The starting design is a 67-residue minibinder of three helices, set against a winged helix-turn-helix transcriptional regulator from a Methanomicrobia archaeon. Plausible as they may look, all the structures and binding outcomes here are computed, never measured.

Target sequence: MKLSPRESELLEDANIFEHPVRCQIVELLAEQPMHINALSRALGEERGLVGYHLSTLQEHGFVTSKYKIFFLLEQRGIALRLYTVTDKVAAAKAKSG

Starting binder: SAEIERDARIVAERLARTKTRFQLEDIADSQLDYVRDAGRLEGVTPEDVEFAAEVHRNLKEILAANQ

Predicted starting complex, target first:
């Protein structure tokens, strides 16, 4: 099958969201930023499997992460790594309806 | 340093009073990950790394004690 680069990208994006675990991850993150352990608990899946799917979602630009610092003393904050969806998720959902 | 160790203990004890066991586990794991990632992050000082490591240590002790 011969597809243009754009058509191939659209099919890959659709395939990314067809996986049940990746779809569930995106749905959870669309509601709020989450730590990987919280995702693992919500899905009933091992951290390793969730991490694999997060990596796939990150590689395709649907998810990103950053450390958020919560200060409890002056100049002393704990770091929490939170995953979030990117605007690419909203664009993909609008197309699929 | 003794100041960082003291501050980490205070923070860990405050977290233990205000967070669920799941939240404490998430925070502890995240401190360890932060320490491991520090070289790839902007604006993270050696003092920040030491603090994160000490918070992790204190939280692990609290979690082990509360089984």
């Amino acid at each position: 099958m011969k597809l243009s680069p754009r058509e191939s990208e659209l099919l890959e994006d659709a395939n990314i969201f067809e996986h049940p675990v990746r779809c569930q991850i995106v749905e959870l993150l669309a509601e709020q930023p989450m730590h990987i352990n919280a995702l693992s608990r919500a899905l009933g899946e091992e951290r390793g499997l969730v991490g694999y799917h997060l990596s796939t979602l990150q590689e395709h630009g649907f998810v990103t992460s950053k450390y958020k610092i919560f200060f409890l003393l002056e100049q002393r904050g704990i770091a929490l790594r939170l995953y979030t969806v990117t605007d690419k998720v909203a664009a993909a959902k609008a197309k699929s309806g | 340093s003794a100041e960082i160790e003291r501050d980490a203990r205070i923070v860990a004890e405050r977290l233990a009073r205000t967070k669920t066991r799941f939240q404490l586990e998430d925070i502890a794991d995240s401190q360890l990950d932060y320490v491991r990632d520090a070289g790839r992050l902007e604006g993270v000082t050696p003092e920040d790394v030491e603090f994160a490591a000490e918070v992790h240590r204190n939280l692990k002790e609290i979690l082990a004690a509360n089984q």

The binder's first helix lies against target Leu72, Leu73 and Arg76. Its second runs along the target strand from Ile78 to Arg81, reaches Tyr67, and presents aspartates to Asn37, Arg41 and Arg47 on the target's helices. The third adds binder Phe51 against target Arg76 and Gly77. Each round mutates the binder that leads so far, the incumbent.

If you put valine in place of Ile4, alanine in place of Gln31 and histidine in place of Tyr34, what would you anticipate? A large decline in predicted binding. Binder position 4 only grazes target Arg76 either way. Gln31 rests on target Ile78 and hydrogen-bonds to the Ala79 backbone, whereas alanine hardly reaches Ile78. His34 finds that backbone itself but gives up the tyrosine's contacts with target Tyr67. The first helix also loosens around target Leu72, and no single mutation can be blamed.

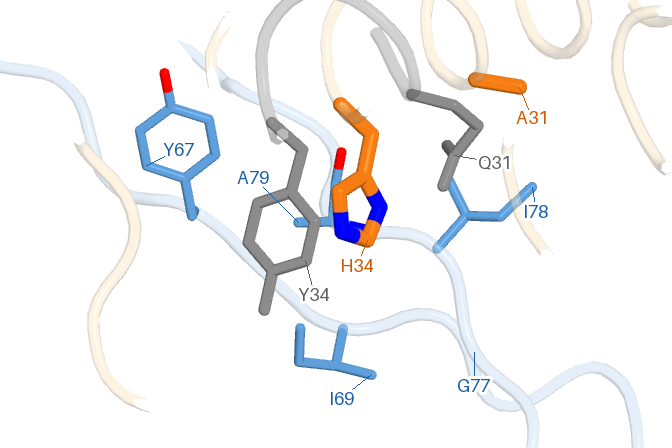
Histidine in place of Tyr34 and alanine in place of Gln31 near target Tyr67, Ile78 and Ala79, with old side chains gray, new ones orange and target residues blue. Each close-up shows one of several predicted models, with close polar atoms joined by dashes; the text counts only contacts that most of the models share.

How would you sum up valine in place of Phe22, glycine in place of Asp26 and histidine in place of Tyr34? A steep predicted decline. The variant cannot be placed reliably, so only the old contacts can guide us. Binder Phe22 leans on target Arg41, while Asp26 forms a salt bridge with it and a hydrogen bond with Asn37. Glycine can supply neither and tends to weaken helices, though the change at Tyr34 may matter as much.

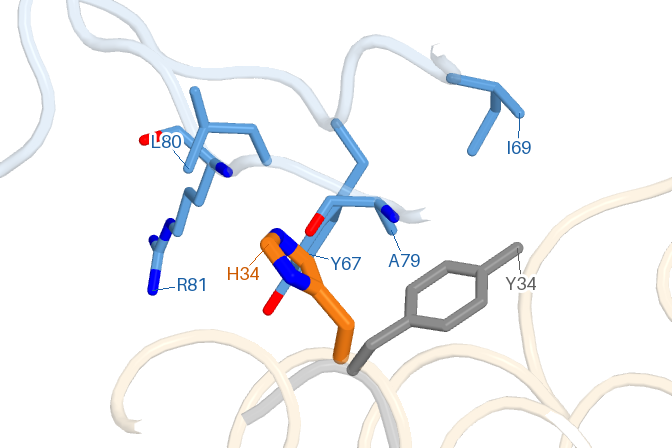
Histidine in place of Tyr34, overlaid on the incumbent's pose near target Tyr67, Ile69 and Ala79.

How does methionine in place of Arg14 fare against the incumbent? It is predicted to fare better, and it takes over. The arginine hydrogen-bonds to the backbone of target Leu72, while methionine merely brushes Leu72 and Leu73. The contacts alone do not explain the gain, but an uncharged side chain may be more comfortable beside these leucines.

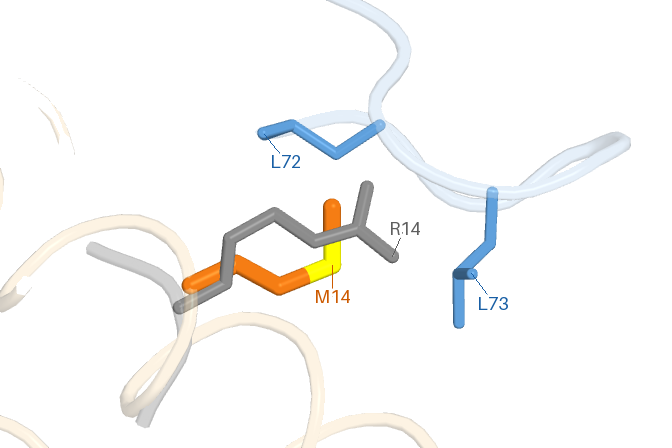
Methionine in place of Arg14, beside target Leu72 and Leu73.

Should a variant with glutamate in place of Gln23, lysine in place of Arg40 and alanine in place of Asp48 count as a gain? No, it is predicted to lose binding. In the incumbent, Gln23 rests against target Arg41, yet glutamate makes no lasting contact despite its complementary charge. Binder positions 40 and 48 have no stable partner on the target before or after. The salt bridge from binder Glu47 to target Arg76 also disappears, which may contribute.

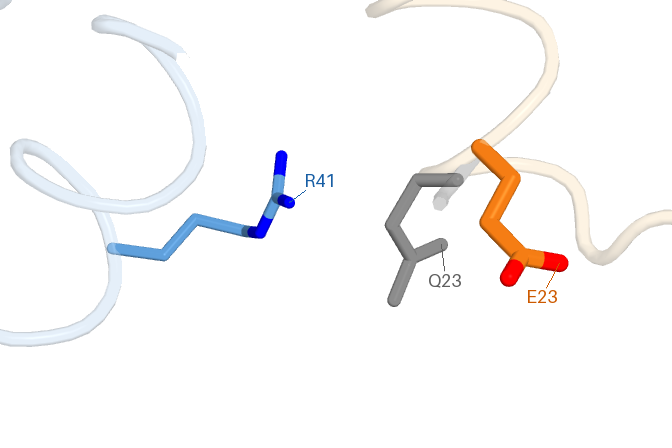
Glutamate in place of Gln23, with target Arg41.

What would you expect from phenylalanine in place of Asn58? A decline in computed binding. Neither side chain, on the binder's third helix, keeps in touch with the target, so the interface offers no explanation. The bulky ring may affect the binder's own fold.

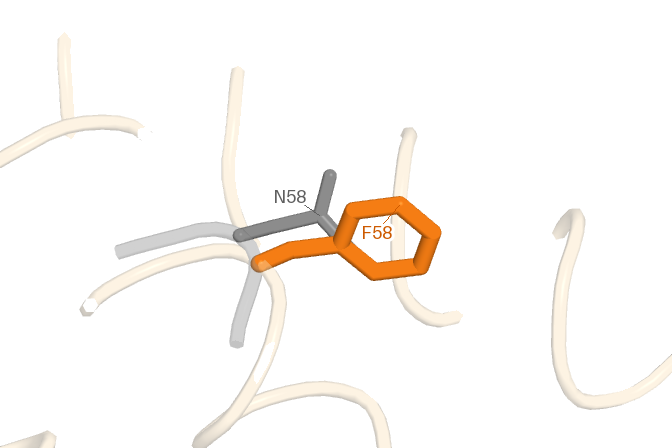
Phenylalanine in place of Asn58, with no target residue near enough to draw.

In brief, what follows from lysine in place of Tyr34? A sharp fall in predicted binding. No dependable pose emerges, and this time a single mutation is responsible. The tyrosine lies against target Tyr67 and Ala79. A flexible, positively charged chain is probably a poor substitute for a flat ring on that surface.

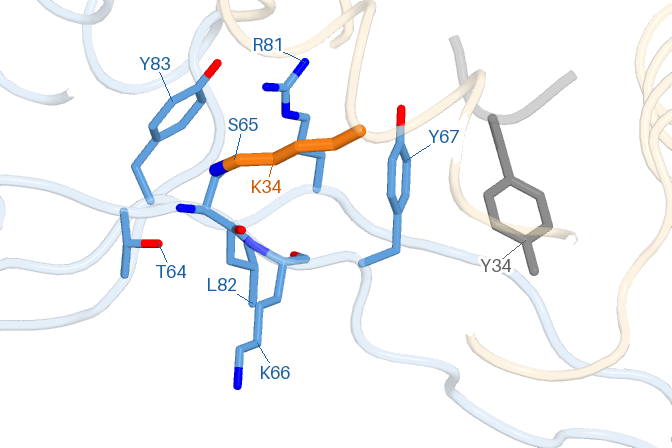
Lysine in place of Tyr34, overlaid on the incumbent's pose near target Lys66, Tyr67 and Arg81.

How does the binder fare with glutamate in place of Arg21, asparagine in place of Asp26 and glutamate in place of Asp29? Far worse, by prediction. Its position on the target becomes uncertain. In the incumbent, Arg21 hydrogen-bonds to target Gln32 and the Pro33 backbone. Binder Asp26 and Asp29 both hydrogen-bond to target Asn37, and pair with Arg41 and Arg47 respectively. Reversing one charge, removing another and lengthening a third side chain plausibly upsets this polar network.

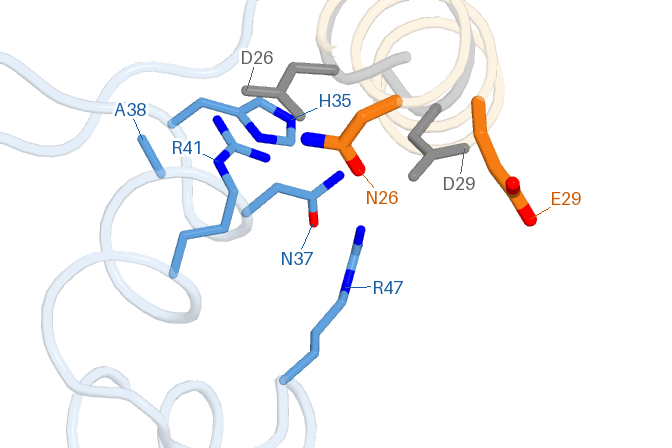
Asparagine in place of Asp26 and glutamate in place of Asp29, overlaid on the incumbent's pose near target Asn37, Arg41 and Arg47.

Is there a gain from serine in place of Ile10, methionine in place of Gln31 and serine in place of Asp37? No, the predicted loss is large. Again there is no trustworthy pose. Serine is too small to cover target Leu73 as binder Ile10 does, and methionine lacks the amide with which Gln31 can bond to the target's Ala79 backbone. Binder Asp37 hydrogen-bonds to target Tyr67 and pairs with Arg81, a salt bridge serine cannot form. Any of these could matter.

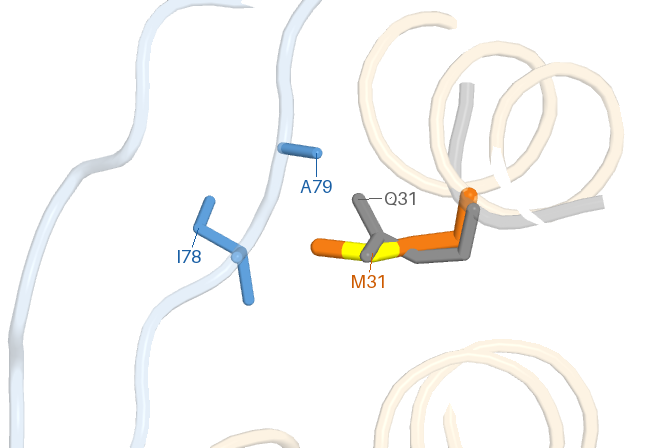
Methionine in place of Gln31, overlaid on the incumbent's pose beside target Ile78 and Ala79.

Suppose you try arginine in place of Met14, proline in place of Phe22 and lysine in place of Arg40: what happens? Predicted binding declines. Binder Arg14 recovers its bond to the target's Leu72 backbone, but we have already seen methionine outperform it. Phe22, which in this incumbent sits against target Phe70, Leu80 and Leu82, gives way to a proline that holds no contact and may strain the helix. Binder position 40 stays uninvolved, and the Glu47 salt bridge to target Arg76 is lost.

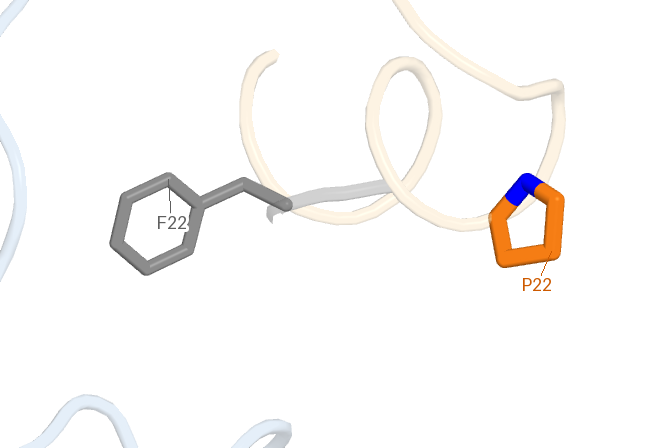
Proline in place of Phe22, with the old binder overlaid on the new pose and no target residue close enough to show.

How would you describe the effect of glutamate in place of Asp7? Essentially none is predicted, and the incumbent stays. Both acids lie against target Leu73 and Arg76 and form a salt bridge with the arginine. This spot on the binder's first helix seems to tolerate extra length when the charge is kept.

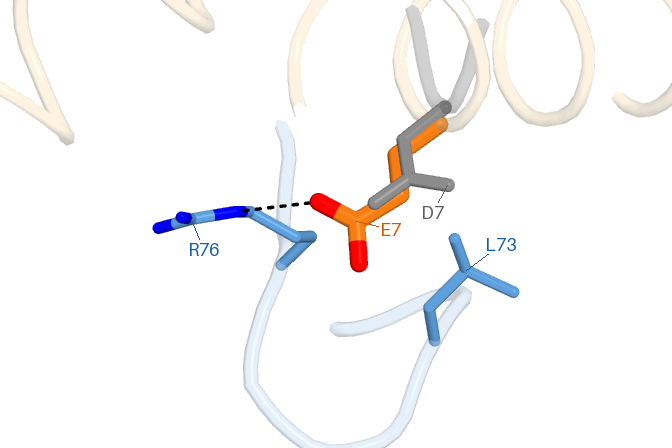
Glutamate in place of Asp7, against target Leu73 and Arg76.

How do isoleucine in place of Met14, valine in place of Phe22 and phenylalanine in place of Ser30 compare with the incumbent? They are predicted to do better, and all three are carried forward. Binder Ile14 gives up methionine's light contact, and Val22 leaves the phenylalanine's hydrophobic patch to graze target Arg41. Ser30 hydrogen-bonds to the target backbone at Ala79 and Arg81 and touches Leu80, whereas Phe30 spreads across His35, Asn37 and Leu80. That broader cover may outweigh the lost bonds, which include those from the binder's backbone to target Tyr67, but the ring is never tested alone.

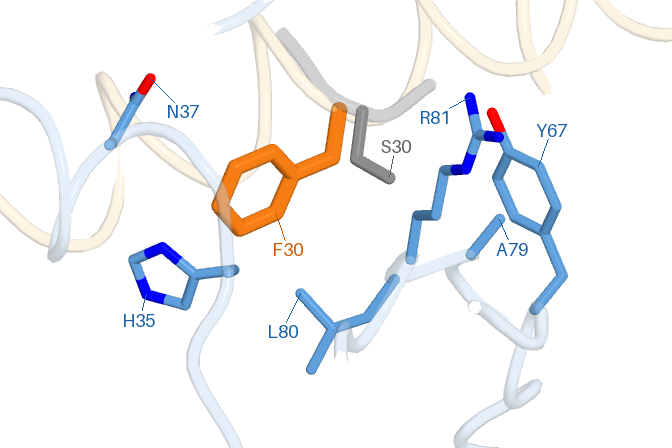
Phenylalanine in place of Ser30, among target His35, Asn37, Ala79, Leu80 and Arg81.

Should phenylalanine in place of Tyr34 be considered a gain? No, it is predicted to lose heavily. Only a hydroxyl is removed, and the ring still meets target Tyr67 and Ala79, but it no longer reaches Ile69. The binder's first helix also trades contacts with target Leu73 and Arg76 for Leu72 and Phe70. The full tyrosine may help seat the whole binder, although its hydroxyl has no evident hydrogen bond to the target.

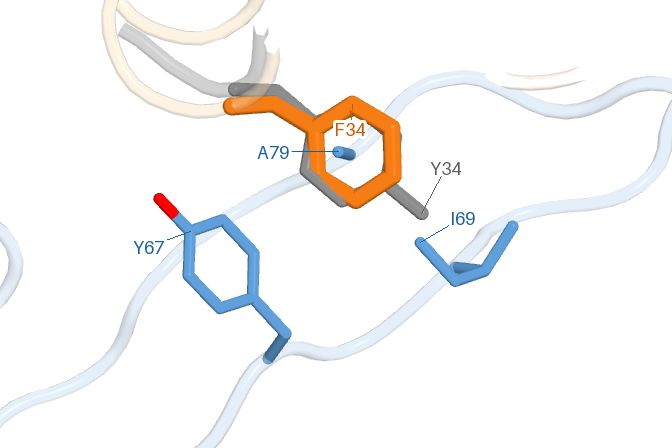
Phenylalanine in place of Tyr34, by target Tyr67, Ile69 and Ala79.

What would you anticipate from tyrosine in place of Ile4, serine in place of Asp33 and tryptophan in place of Phe51? A large predicted decline. Binder Tyr4 lies more fully on target Arg76 than isoleucine does, and Trp51 keeps Arg76 while hydrogen-bonding to the backbone of Gly77, which the phenylalanine simply rests on. But Ser33 drops the salt bridge to target Arg47. Binder Asp29 takes that over and lets go of target Asn37, while binder Asp7 stops packing against Leu73 and Arg76. The new contacts apparently fail to repay these losses.

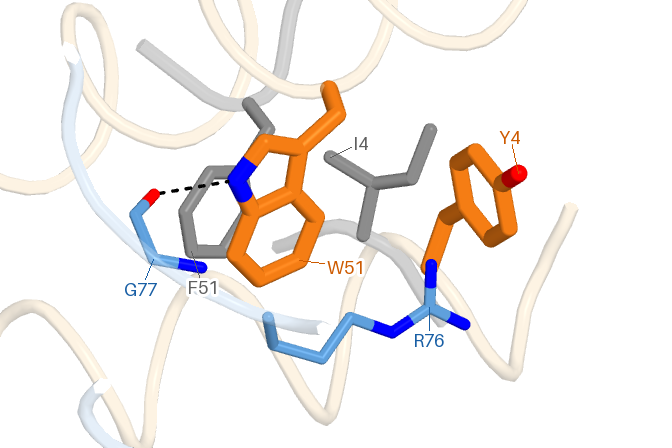
Tryptophan in place of Phe51 and tyrosine in place of Ile4, near target Arg76 and Gly77.

What comes of alanine in place of Glu3, isoleucine in place of Leu15 and leucine in place of Tyr34? Much weaker predicted binding. Binder position 3 has no lasting contact either way, and Ile15 keeps the leucine's partners, target Leu72 and Ile78. Leu34 retains target Tyr67 but loses Ile69 and Ala79. Given the single mutations at that position, it is the likeliest cause.

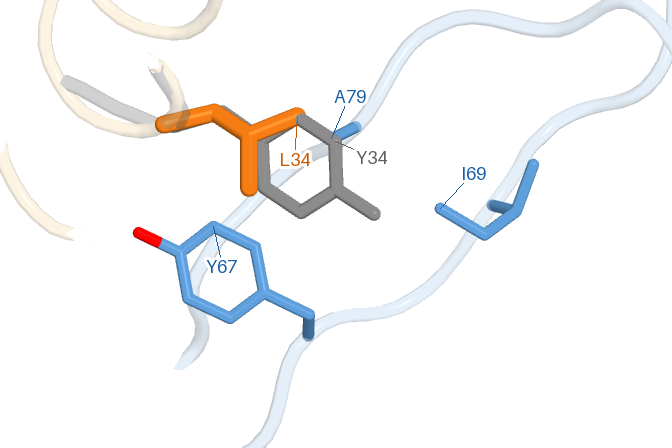
Leucine in place of Tyr34, near target Tyr67, Ile69 and Ala79.

How does the binder fare with isoleucine in place of Val11, tyrosine in place of Phe30 and alanine in place of Asp37? It is predicted to fare far worse. Binder Ile11 adds target Arg76 to Leu72 and Leu73, and Tyr30 keeps the phenylalanine's partners. Ala37 still touches target Tyr67 but forfeits both the hydrogen bond to it and the salt bridge to Arg81. That is a plausible cause, though packing also thins at target Leu73, Gly77 and Ile78.

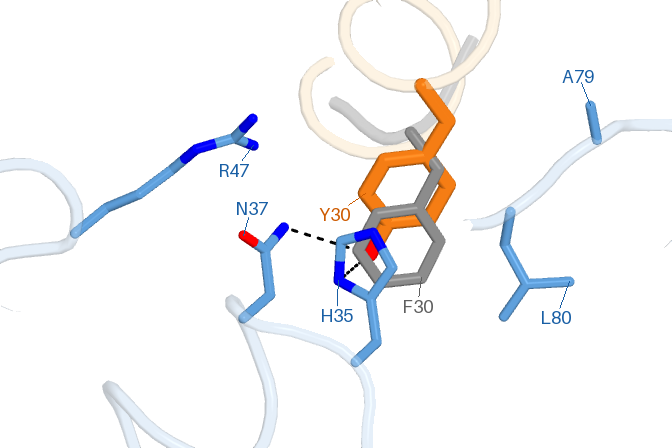
Tyrosine in place of Phe30, among target His35, Asn37 and Leu80.

Does leucine in place of Phe51 count as a gain? No, modelled binding drops steeply. Leucine keeps target Arg76 but loses Gly77, and the binder shifts. Binder Asp7 loses target Leu73 and Arg76, salt bridge included, while new contacts appear, such as binder Arg6 with target Gln75 and binder Ile14 with target Ile78. The broad ring probably helps hold the first helix in position.

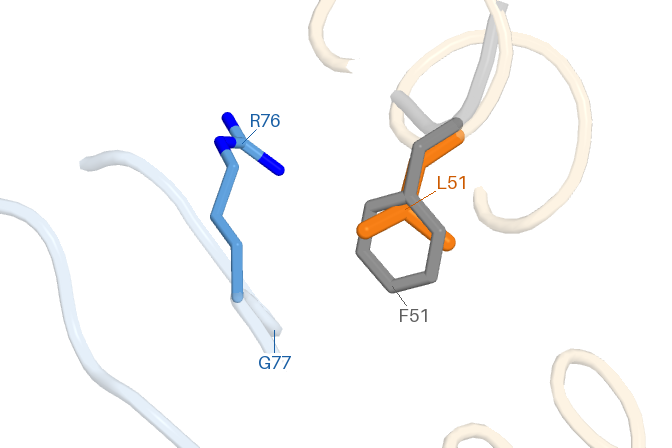
Leucine in place of Phe51, near target Arg76 and Gly77.

The best design overall carries isoleucine in place of Arg14, valine in place of Phe22 and phenylalanine in place of Ser30. Its interface is modelled with confidence, and it is predicted to bind far better than the start.

Final binder: SAEIERDARIVAEILARTKTRVQLEDIADFQLDYVRDAGRLEGVTPEDVEFAAEVHRNLKEILAANQ

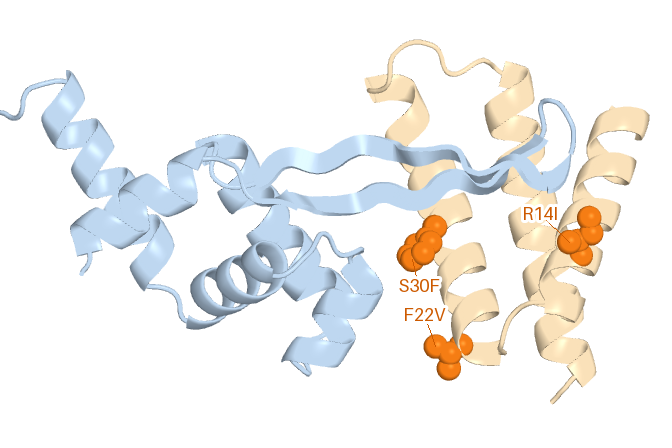
The whole final complex, with the target pale blue, the binder pale orange and side chains that differ from the start as orange spheres.

So what does this target want? The predictions most clearly favor tyrosine at binder position 34, over target Tyr67, Ile69 and Ala79, and phenylalanine at 51, over target Arg76 and Gly77. Phenylalanine at 30 and an uncharged, hydrophobic residue at 14 also look favorable. The preferred design covers target Leu72, Leu73 and Ile78 with binder Ile10, Val11, Leu15 and Ile27, and bonds Gln31 to the target's Ala79 backbone.

Around that core, the predictions favor acids: binder position 7, aspartate or glutamate, facing target Arg76; Asp26 and Asp29 facing Asn37, with Asp26 also reaching Arg41; Asp33 facing Arg47; and Asp37 facing Tyr67 and Arg81. The support for most of these comes from combined mutations and is less certain. The predictions argue against replacing Tyr34, even with phenylalanine, shrinking Phe51, stripping those acids, or adding a ring at position 58, away from the target.